# Fitting a nanobody to an acyl-CoA thioester hydrolase

The surface in question belongs to an acyl-CoA thioester hydrolase from Ekhidna. It is built from strands and neighbouring loops, where positively charged arginines and lysines lie among hydrophobic methionine, phenylalanine and leucine side chains.

Target sequence: MKIFENKITVTKDHLDFNDHVNNLVYMQWALDISREHWLSEINEEINEDYFWMVRSHHVEYEKQAFLGDEIIVKTYVEGYRGPFSNRIVKIFKGEELLVQVKTNWCLIDRETQKLKRVPEEIQILFK

Starting nanobody: QVQLQESGGGLVQAGGSLTLSCAVSGLTLDNYLMGWFRQAPGKEREFVAAIEWFIGLTYYTDSVKGRFTISRDNAKNTVFLQMNSLKPEDTAVYYCAALDLGPSVDIDSAEAYDYWGQGTQVTVSS

Backbone model:
């Protein structure tokens, strides 16, 4: 299981009216790191051949974040089934879990626009 | 205990319309694709249309595009095939089928489908 991470400092642009990080911003961070992780492992041929569509998100908000907080976002692929991939994103301040996102993705062939079984060569990159 | 039950077939004049239904019991469809196949006498079953259950992605064979619409009702666990502008060459037994998307995404291949209904006859008179 390959863990990918990045760091974010909370700025005013991340905050809602009540000076907490906006719940939609956590989702944006989750989508951003998921794309970064994908692009970090694939080559141009894979990128030209396939794209992912979201089937579902499950989000659990445990704690809030505030201006100036130092955030660590971690992600990994939990598993594959046919065209489906389950990705976990966990968002931390220090060791404190703030938000967890579980996203089910499906793989689409760009040319045919049909569902594509996740090739073994892709699965290996994220194990 | 998995059952697919087709209904709605019958005799119709060319240019007419029919709606086929397929009620599914004993199966949770979240990771399935539901398909319609048809078989004319002396021919192999051919793919007509399919719908991926969760997102609702749809697929059609070329000869029915623009005339047939596949849809589903999540609450009733039922898939529908609306057939408009029917032609005599649409005459066939129509089969509902379910494909587990885990092992295969070969939506056009009858061999890939795990469960099948008994079929319903559609006859289009000239």
């Amino acid at each position: 299981m390959k863990i990918f991470e990045n760091k974010i400092t909370v700025t005013k642009d991340h905050l809602d009216f009540n000076d907490h990080v906006n719940n939609l911003v956590y989702m944006q961070w989750a989508l951003d790191i998921s794309r970064e992780h994908w692009l970090s492992e694939i080559n141009e041929e894979i990128n030209e051949d396939y794209f992912w569509m979201v089937r579902s998100h499950h989000v659990e908000y445990e704690k809030q974040a505030f201006l100036g907080d130092e955030i660590i976002v971690k992600t990994y692929v939990e598993g594959y089934r046919g065209p489906f991939s389950n990705r976990i994103v966990k968002i931390f301040k220090g060791e404190e879990l703030l938000v967890q996102v579980k996203t089910n993705w499906c793989l689409i062939d760009r040319e045919t626009q049909k569902l594509k079984r996740v090739p073994e060569e892709i699965q290996i990159l994220f194990k | 205990q998995v059952q697919l039950q087709e209904s709605g077939g019958g005799l119709v004049q060319a240019g007419g319309s029919l709606t086929l239904s397929c009620a599914v019991s004993g199966l949770t469809l979240d990771n399935y694709l539901m398909g319609w196949f048809r078989q004319a006498p002396g021919k192999e079953r051919e793919f007509v249309a399919a719908i991926e259950w969760f997102i609702g992605l749809t697929y059609y064979t070329d000869s029915v595009k623009g005339r047939f619409t596949i849809s589903r009702d999540n609450a009733k666990n039922t898939v529908f095939l609306q057939m408009n502008s029917l032609k005599p060459e649409d005459t066939a037994v129509y089969y509902c089928a379910a494909l587990d998307l885990g092992p295969s995404v070969d939506i056009d291949s009858a061999e890939a489908y795990d469960y099948w209904g008994q079929g319903t006859q559609v006859t289009v008179s000239s």

Residues are numbered sequentially along each chain, without an antibody numbering scheme. All mutations are in the binder's three recognition loops, CDR1 to CDR3, and each variant is compared with the parent sequence, meaning the best design so far. The structures and binding effects, however plausible, are predictions and have not been measured.

## 1. Y59L/G102N

Would Y59L/G102N likely compromise the binder's hold on the target?

Result: Yes, the predicted hold weakens, and the starting sequence remains the parent.

CDR2 exchanges an aromatic ring for leucine, and CDR3 exchanges a flexible glycine for a polar asparagine. Neither design can be placed reliably on the target, so contacts cannot explain the decline.

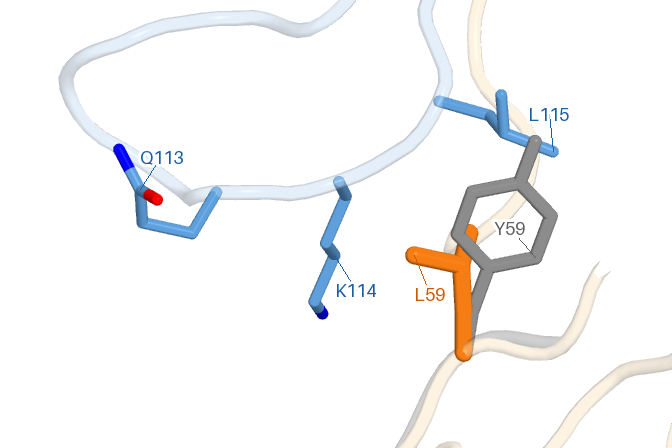
Y59L near target Q113, K114 and L115, with the old binder laid onto the new pose, the old side chain gray, the new one orange and target residues blue. Dashes in these pictures mark polar contacts in a single prediction; the description keeps to bonds found in a majority of the models.

## 2. N31D

Briefly, what does N31D do to binding?

Result: It greatly improves predicted binding and joins the parent sequence.

With asparagine at this CDR1 position, the binder has no dependable placement. Aspartate forms salt bridges with target R55 and R81 and rests against target F84. The two side chains are nearly the same shape, so the gain probably comes from negative charge meeting a positive patch.

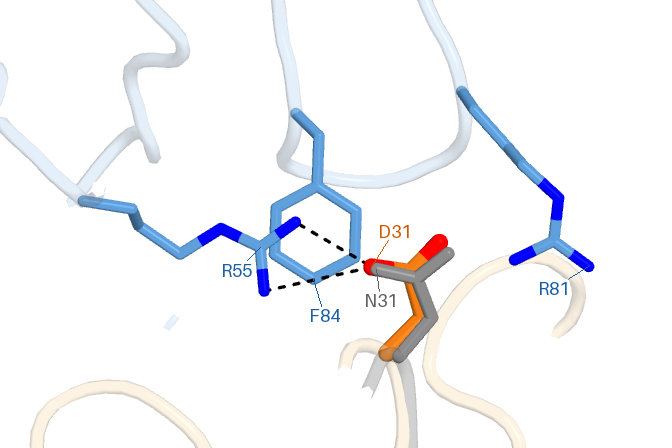
N31D with target R55, R81 and F84.

## 3. D30Y/F54S

In what direction, if any, would D30Y/F54S move binding?

Result: Upward, in the prediction, and both mutations are carried forward.

In CDR1, D30 offers only a backbone hydrogen bond to target R55. Tyrosine keeps it, lies against that arginine and hydrogen-bonds to target S56. In CDR2, F54 leans on target R55 and S56, whereas serine hydrogen-bonds to R55. Binder Y59 also gains a hydrogen bond to the backbone of target L115, and binder I107 meets target K114. A ring and a hydroxyl both plausibly suit arginine, but neither mutation can be credited alone.

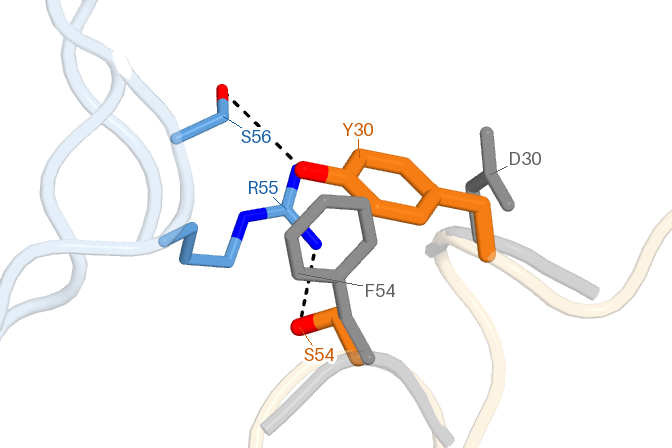
D30Y/F54S with target R55 and S56.

## 4. G102I/P103T

True or false: G102I/P103T would cost the binder some of its binding.

Result: False; it gains predicted binding, and both mutations enter the parent sequence.

These CDR3 positions keep their backbone hydrogen bonds to target R117, while isoleucine adds contact with target R81 and F84. Binder V105 reaches target L115, although binder D100 loses a salt bridge with target R81. Filling the space beside glycine may outweigh that loss, and removing proline may also help the loop settle.

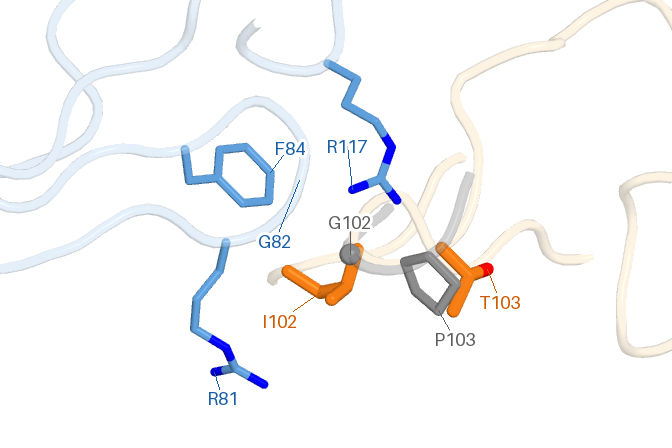
G102I/P103T with target R81, G82, F84 and R117.

## 5. Y32R/L101Y

Could you say whether Y32R/L101Y is a favourable change?

Result: It is predicted to be highly unfavourable, and the parent sequence stands.

Position 32 in CDR1 makes no lasting target contact with either side chain. In CDR3, L101 nestles against target F84 and L115, and tyrosine extends to P83 as well. Binder L57 gains target L115, but binder D31 leaves target F84, binder I55 leaves target M53, and binder T103 loses its backbone hydrogen bond to target R117. The larger ring may be shifting the interface, though this pair cannot establish that.

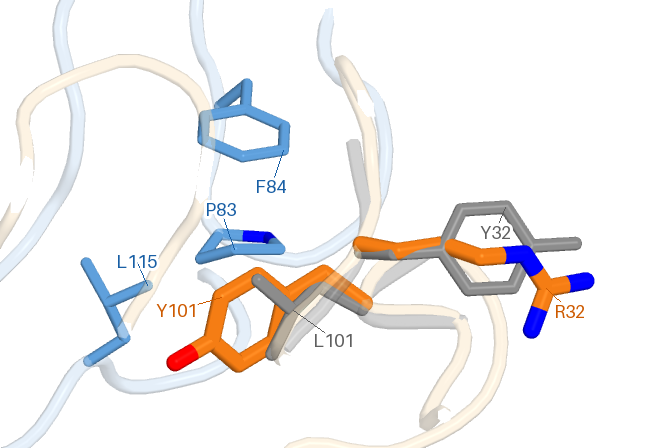
Y32R/L101Y with target P83, F84 and L115.

## 6. L101Y

What is the expected affinity change for L101Y alone?

Result: A large predicted decrease, so leucine stays.

Tyrosine touches target P83 and L115 but gives up F84, which also loses contact with binder D31. This mutation is therefore enough to do the damage without Y32R. A bulky ring with a polar tip seems to fit poorly where leucine sits.

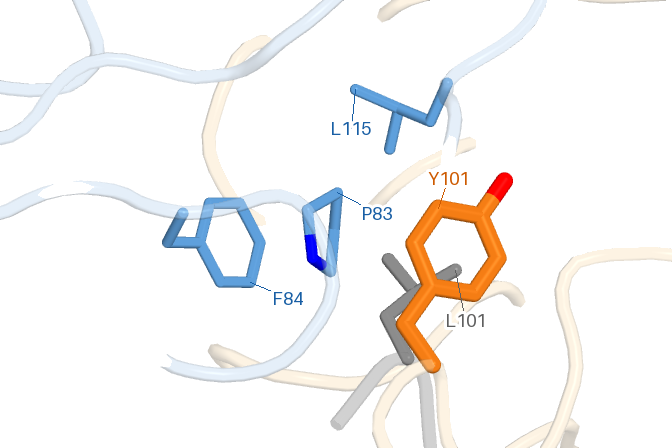
L101Y with target P83, F84 and L115.

## 7. D31Q/L101M

Would D31Q/L101M be likely to loosen the binder's hold?

Result: Yes, the modelled hold is far weaker, and neither mutation is kept.

Neutral glutamine only grazes target R55, losing aspartate's salt bridge and its contact with target F84. Methionine at 101 retains target F84 but misses L115. The lost charge, the lost branched shape or both could be responsible.

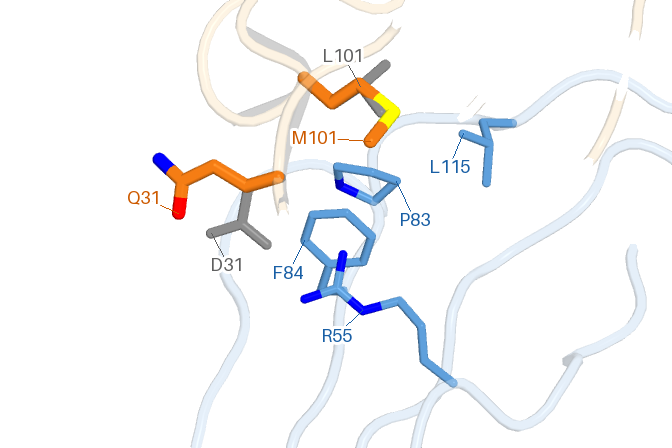
D31Q/L101M with target R55, P83, F84 and L115.

## 8. T103Q/V105Y

In short, how does T103Q/V105Y affect binding?

Result: It impairs predicted binding, leaving the parent sequence unchanged.

In CDR3, the backbone hydrogen bond from position 103 to target R117 fades to a glancing contact. Binder V105 sits against target P83, L115 and K116, while tyrosine lies against R117 instead. Binder L57 gains target L115, but binder D31 and I55 lose target F84 and M53, respectively. Either mutation might unsettle the loop.

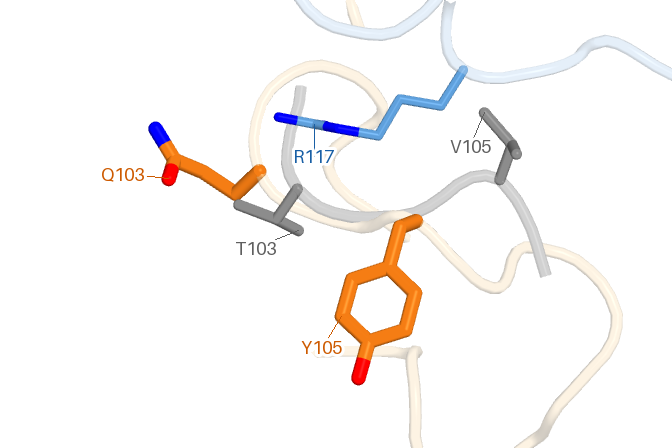
T103Q/V105Y near target R117, with the old binder laid onto the new pose.

## 9. Y30A/L101F

Which way, if at all, would Y30A/L101F shift binding?

Result: Sharply downward, by prediction, and the variant is set aside.

Alanine removes the ring that lies on target R55, and phenylalanine enlarges the side chain facing target F84 and L115. The binder no longer has a reliable position, so there are no new contacts from which to apportion blame.

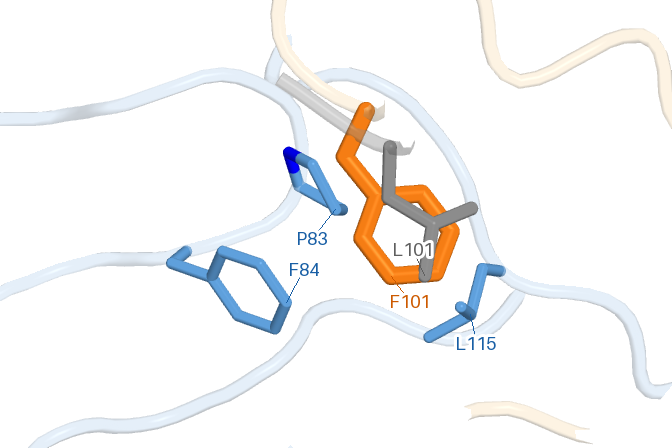
L101F with target P83, F84 and L115.

## 10. Y32R

True or false: Y32R alone would cost some binding.

Result: False; predicted binding is about the same, and the parent sequence keeps Y32.

Neither tyrosine nor arginine engages the target steadily, which probably explains why an added positive charge is tolerated. This supports L101Y as the harmful half of variant 5.

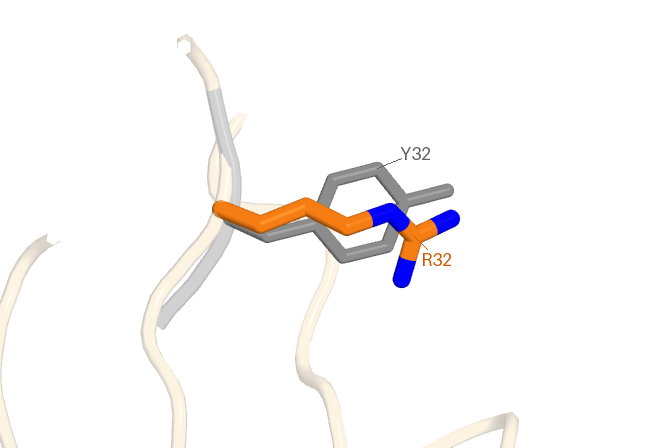
Y32R, with no target residue close enough to be drawn.

## 11. I102Y/V105Y

Would you call I102Y/V105Y a favourable change for binding?

Result: No, it is computed to be very unfavourable and is dropped.

In the parent sequence, I102 fits against target R81 and F84, and V105 against target P83, L115 and K116. With tyrosine at both, no trustworthy binding arrangement emerges. The rings may be too large for this stretch of CDR3, but there are no contacts to confirm it.

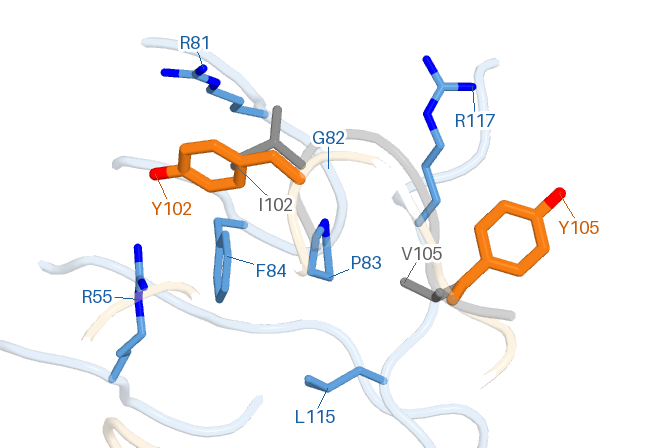
I102Y/V105Y with target R55, R81, P83, F84, L115 and R117.

## 12. L101R

What affinity change should we expect from L101R?

Result: A steep predicted decrease, so the parent sequence is retained.

Arginine keeps leucine's contact with target F84 but loses L115. Binder V105 comes away from target P83 and L115, and binder D31 from target F84, although binder I55 gains target C106. A long, positive side chain probably suits neither this hydrophobic spot nor its positive surroundings.

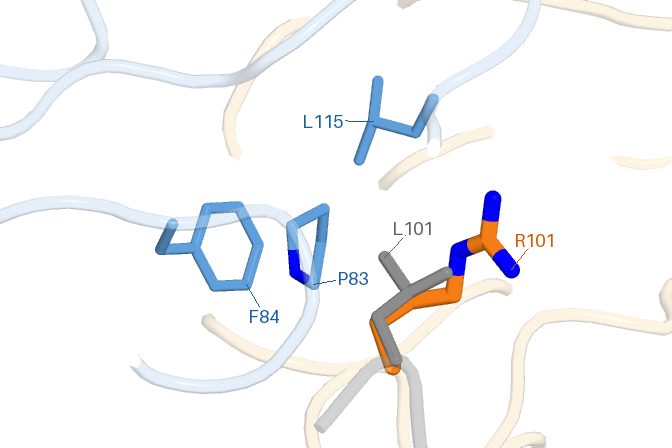
L101R with target P83, F84 and L115.

## 13. V105Y

Is V105Y on its own likely to compromise the hold?

Result: Yes, the hold is predicted to weaken, and valine stays.

Tyrosine again abandons target P83, L115 and K116 for R117. Binder L57 gains target L115, but binder D31 loses target F84, and binder T103 loses its backbone hydrogen bond to target R117 even without being mutated. The ring seems unable to occupy valine's compact site, which could also account for variant 8.

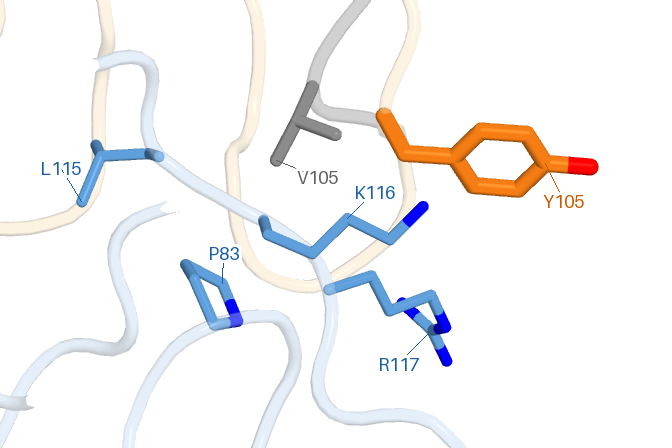
V105Y with target P83, L115, K116 and R117.

## 14. E52M/S54W

Briefly, what does E52M/S54W mean for binding?

Result: It impairs modelled binding, and neither CDR2 mutation is adopted.

Binder E52 touches target L115, and methionine adds F84 and C106. Tryptophan replaces serine's hydrogen bond to target R55 with one to that residue's backbone, and also leans against it. Binder D31 loses target F84. Crowding is possible, but the contacts do not clearly explain the decline: touching more of the target need not help.

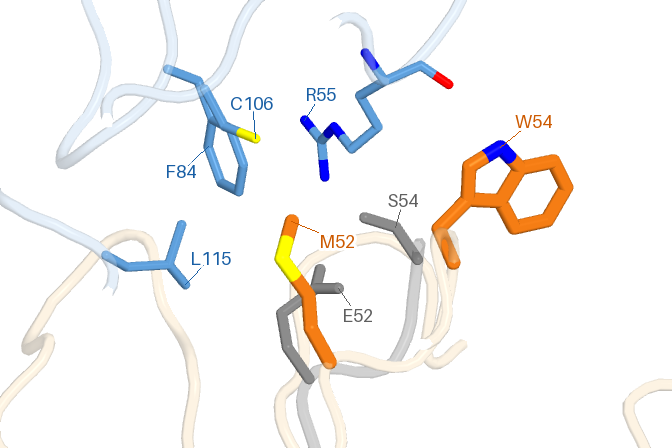
E52M/S54W with target R55, F84, C106 and L115.

## 15. L101F

In what direction, if any, would L101F alone move binding?

Result: Far downward, in the prediction, so L101 remains.

Phenylalanine keeps target F84 and L115 and adds P83, while binder L57 gains target L115. Yet binder D31, I55 and T103 lose their respective links to target F84, M53 and R117. Since phenylalanine lacks tyrosine's hydroxyl, the ring itself is the likelier problem in both cases.

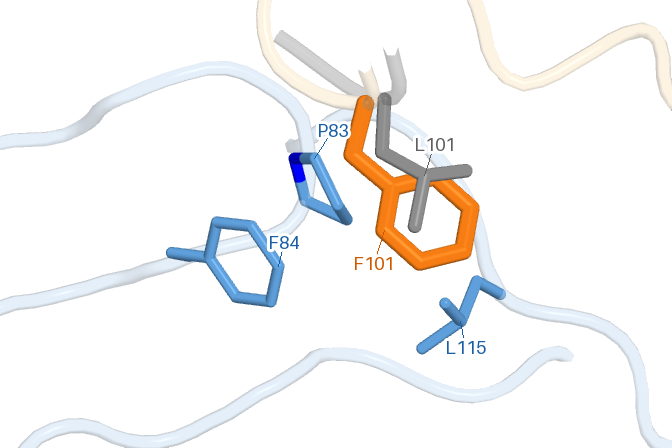
L101F with target P83, F84 and L115.

## 16. Y59D/L101T

True or false: Y59D/L101T would sacrifice some binding.

Result: True, much of the predicted binding is lost, and the parent sequence stands.

Binder Y59 hydrogen-bonds to the backbone of target Q113 and lies along K114; aspartate trades this for a salt bridge with K114. Threonine at 101 still touches target F84 and L115, but binder D31 loses target F84. Smaller, more polar threonine may cover the hydrophobic patch poorly, though its effect cannot be separated from that of Y59D.

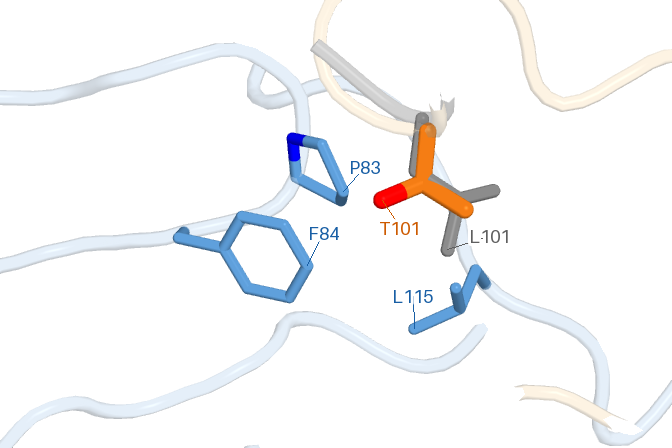
L101T with target P83, F84 and L115.

## 17. Y30I/Y59I

Could you say whether Y30I/Y59I favours binding?

Result: It is predicted to be unfavourable, so both tyrosines stay.

Binder I30 preserves the backbone hydrogen bond to target R55 but loses the ring's close contact with it. Binder I59 still touches target K114 but loses the hydrogen bond to the backbone of Q113. Each isoleucine does only part of tyrosine's job, and either shortfall may matter.

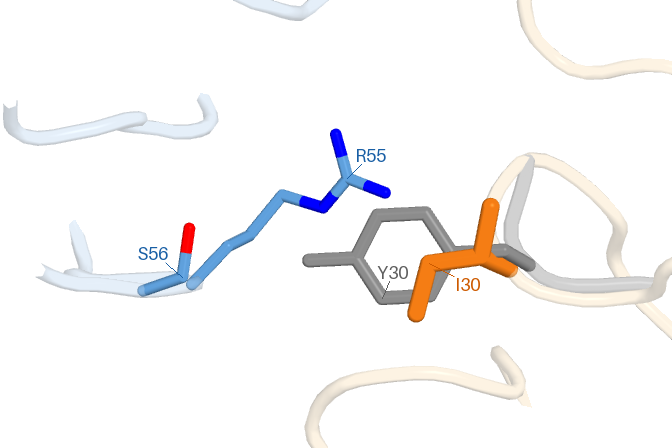
Y30I with target R55 and S56.

## 18. I102F/S104A

What is the expected affinity change for the I102F/S104A variant?

Result: A predicted decrease, and the pair is not kept.

Like isoleucine, phenylalanine contacts target R81 and F84 and keeps the backbone hydrogen bond to R117. Position 104 in CDR3 only brushes target R117 either way. The losses lie nearby, with binder D31 leaving target F84 and binder V105 leaving target L115, perhaps because the ring displaces its neighbours.

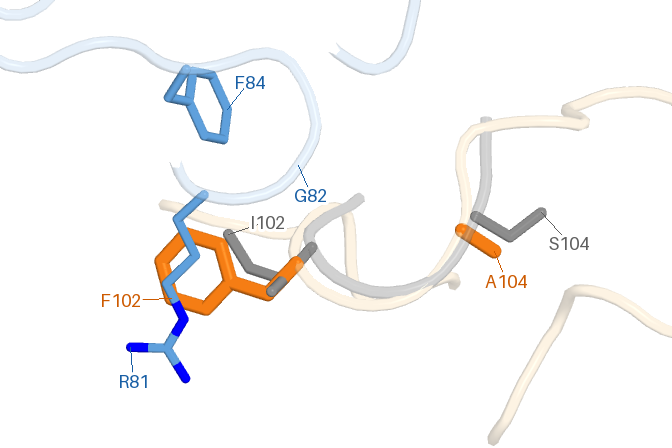
I102F/S104A with target R81, G82 and F84.

## What this target wants from a binder

The best design is variant 4, which carries D30Y/N31D/F54S/G102I/P103T. It is predicted to bind far better than the start, with a confidently modelled interface.

Final sequence: QVQLQESGGGLVQAGGSLTLSCAVSGLTLYDYLMGWFRQAPGKEREFVAAIEWSIGLTYYTDSVKGRFTISRDNAKNTVFLQMNSLKPEDTAVYYCAALDLITSVDIDSAEAYDYWGQGTQVTVSS

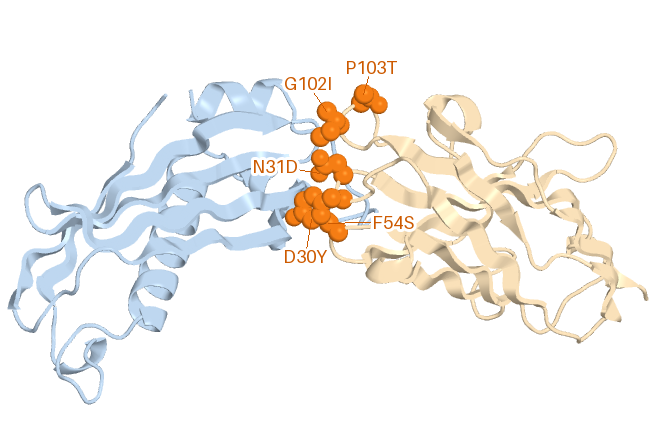
The whole final complex, with the target pale blue, the binder pale orange and side chains that differ from the start as orange spheres.

Around target R55, the predictions favour a negative charge at binder position 31, the clearest single gain, supported by tyrosine at 30 and a small hydrogen-bonding serine at 54. Binder I55 and L57 cover target M53, while binder Y59, I107 and D108 gather around target K114, the last through a salt bridge.

Across target P83, F84 and L115, they favour branched hydrophobic side chains in CDR3: leucine at 101, isoleucine at 102 and valine at 105, with backbone hydrogen bonds from 102 and 103 to target R117. Position 32, which has no steady contact, tolerates arginine.

The predictions argue most firmly against aromatic rings or arginine at 101, and also against tyrosine at 105. Methionine or threonine at 101 and rings at 102 are suspect too, though they appear only alongside other mutations. On this surface, a side chain that fits and preserves its neighbours' contacts tends to fare better than a larger one that adds contacts of its own.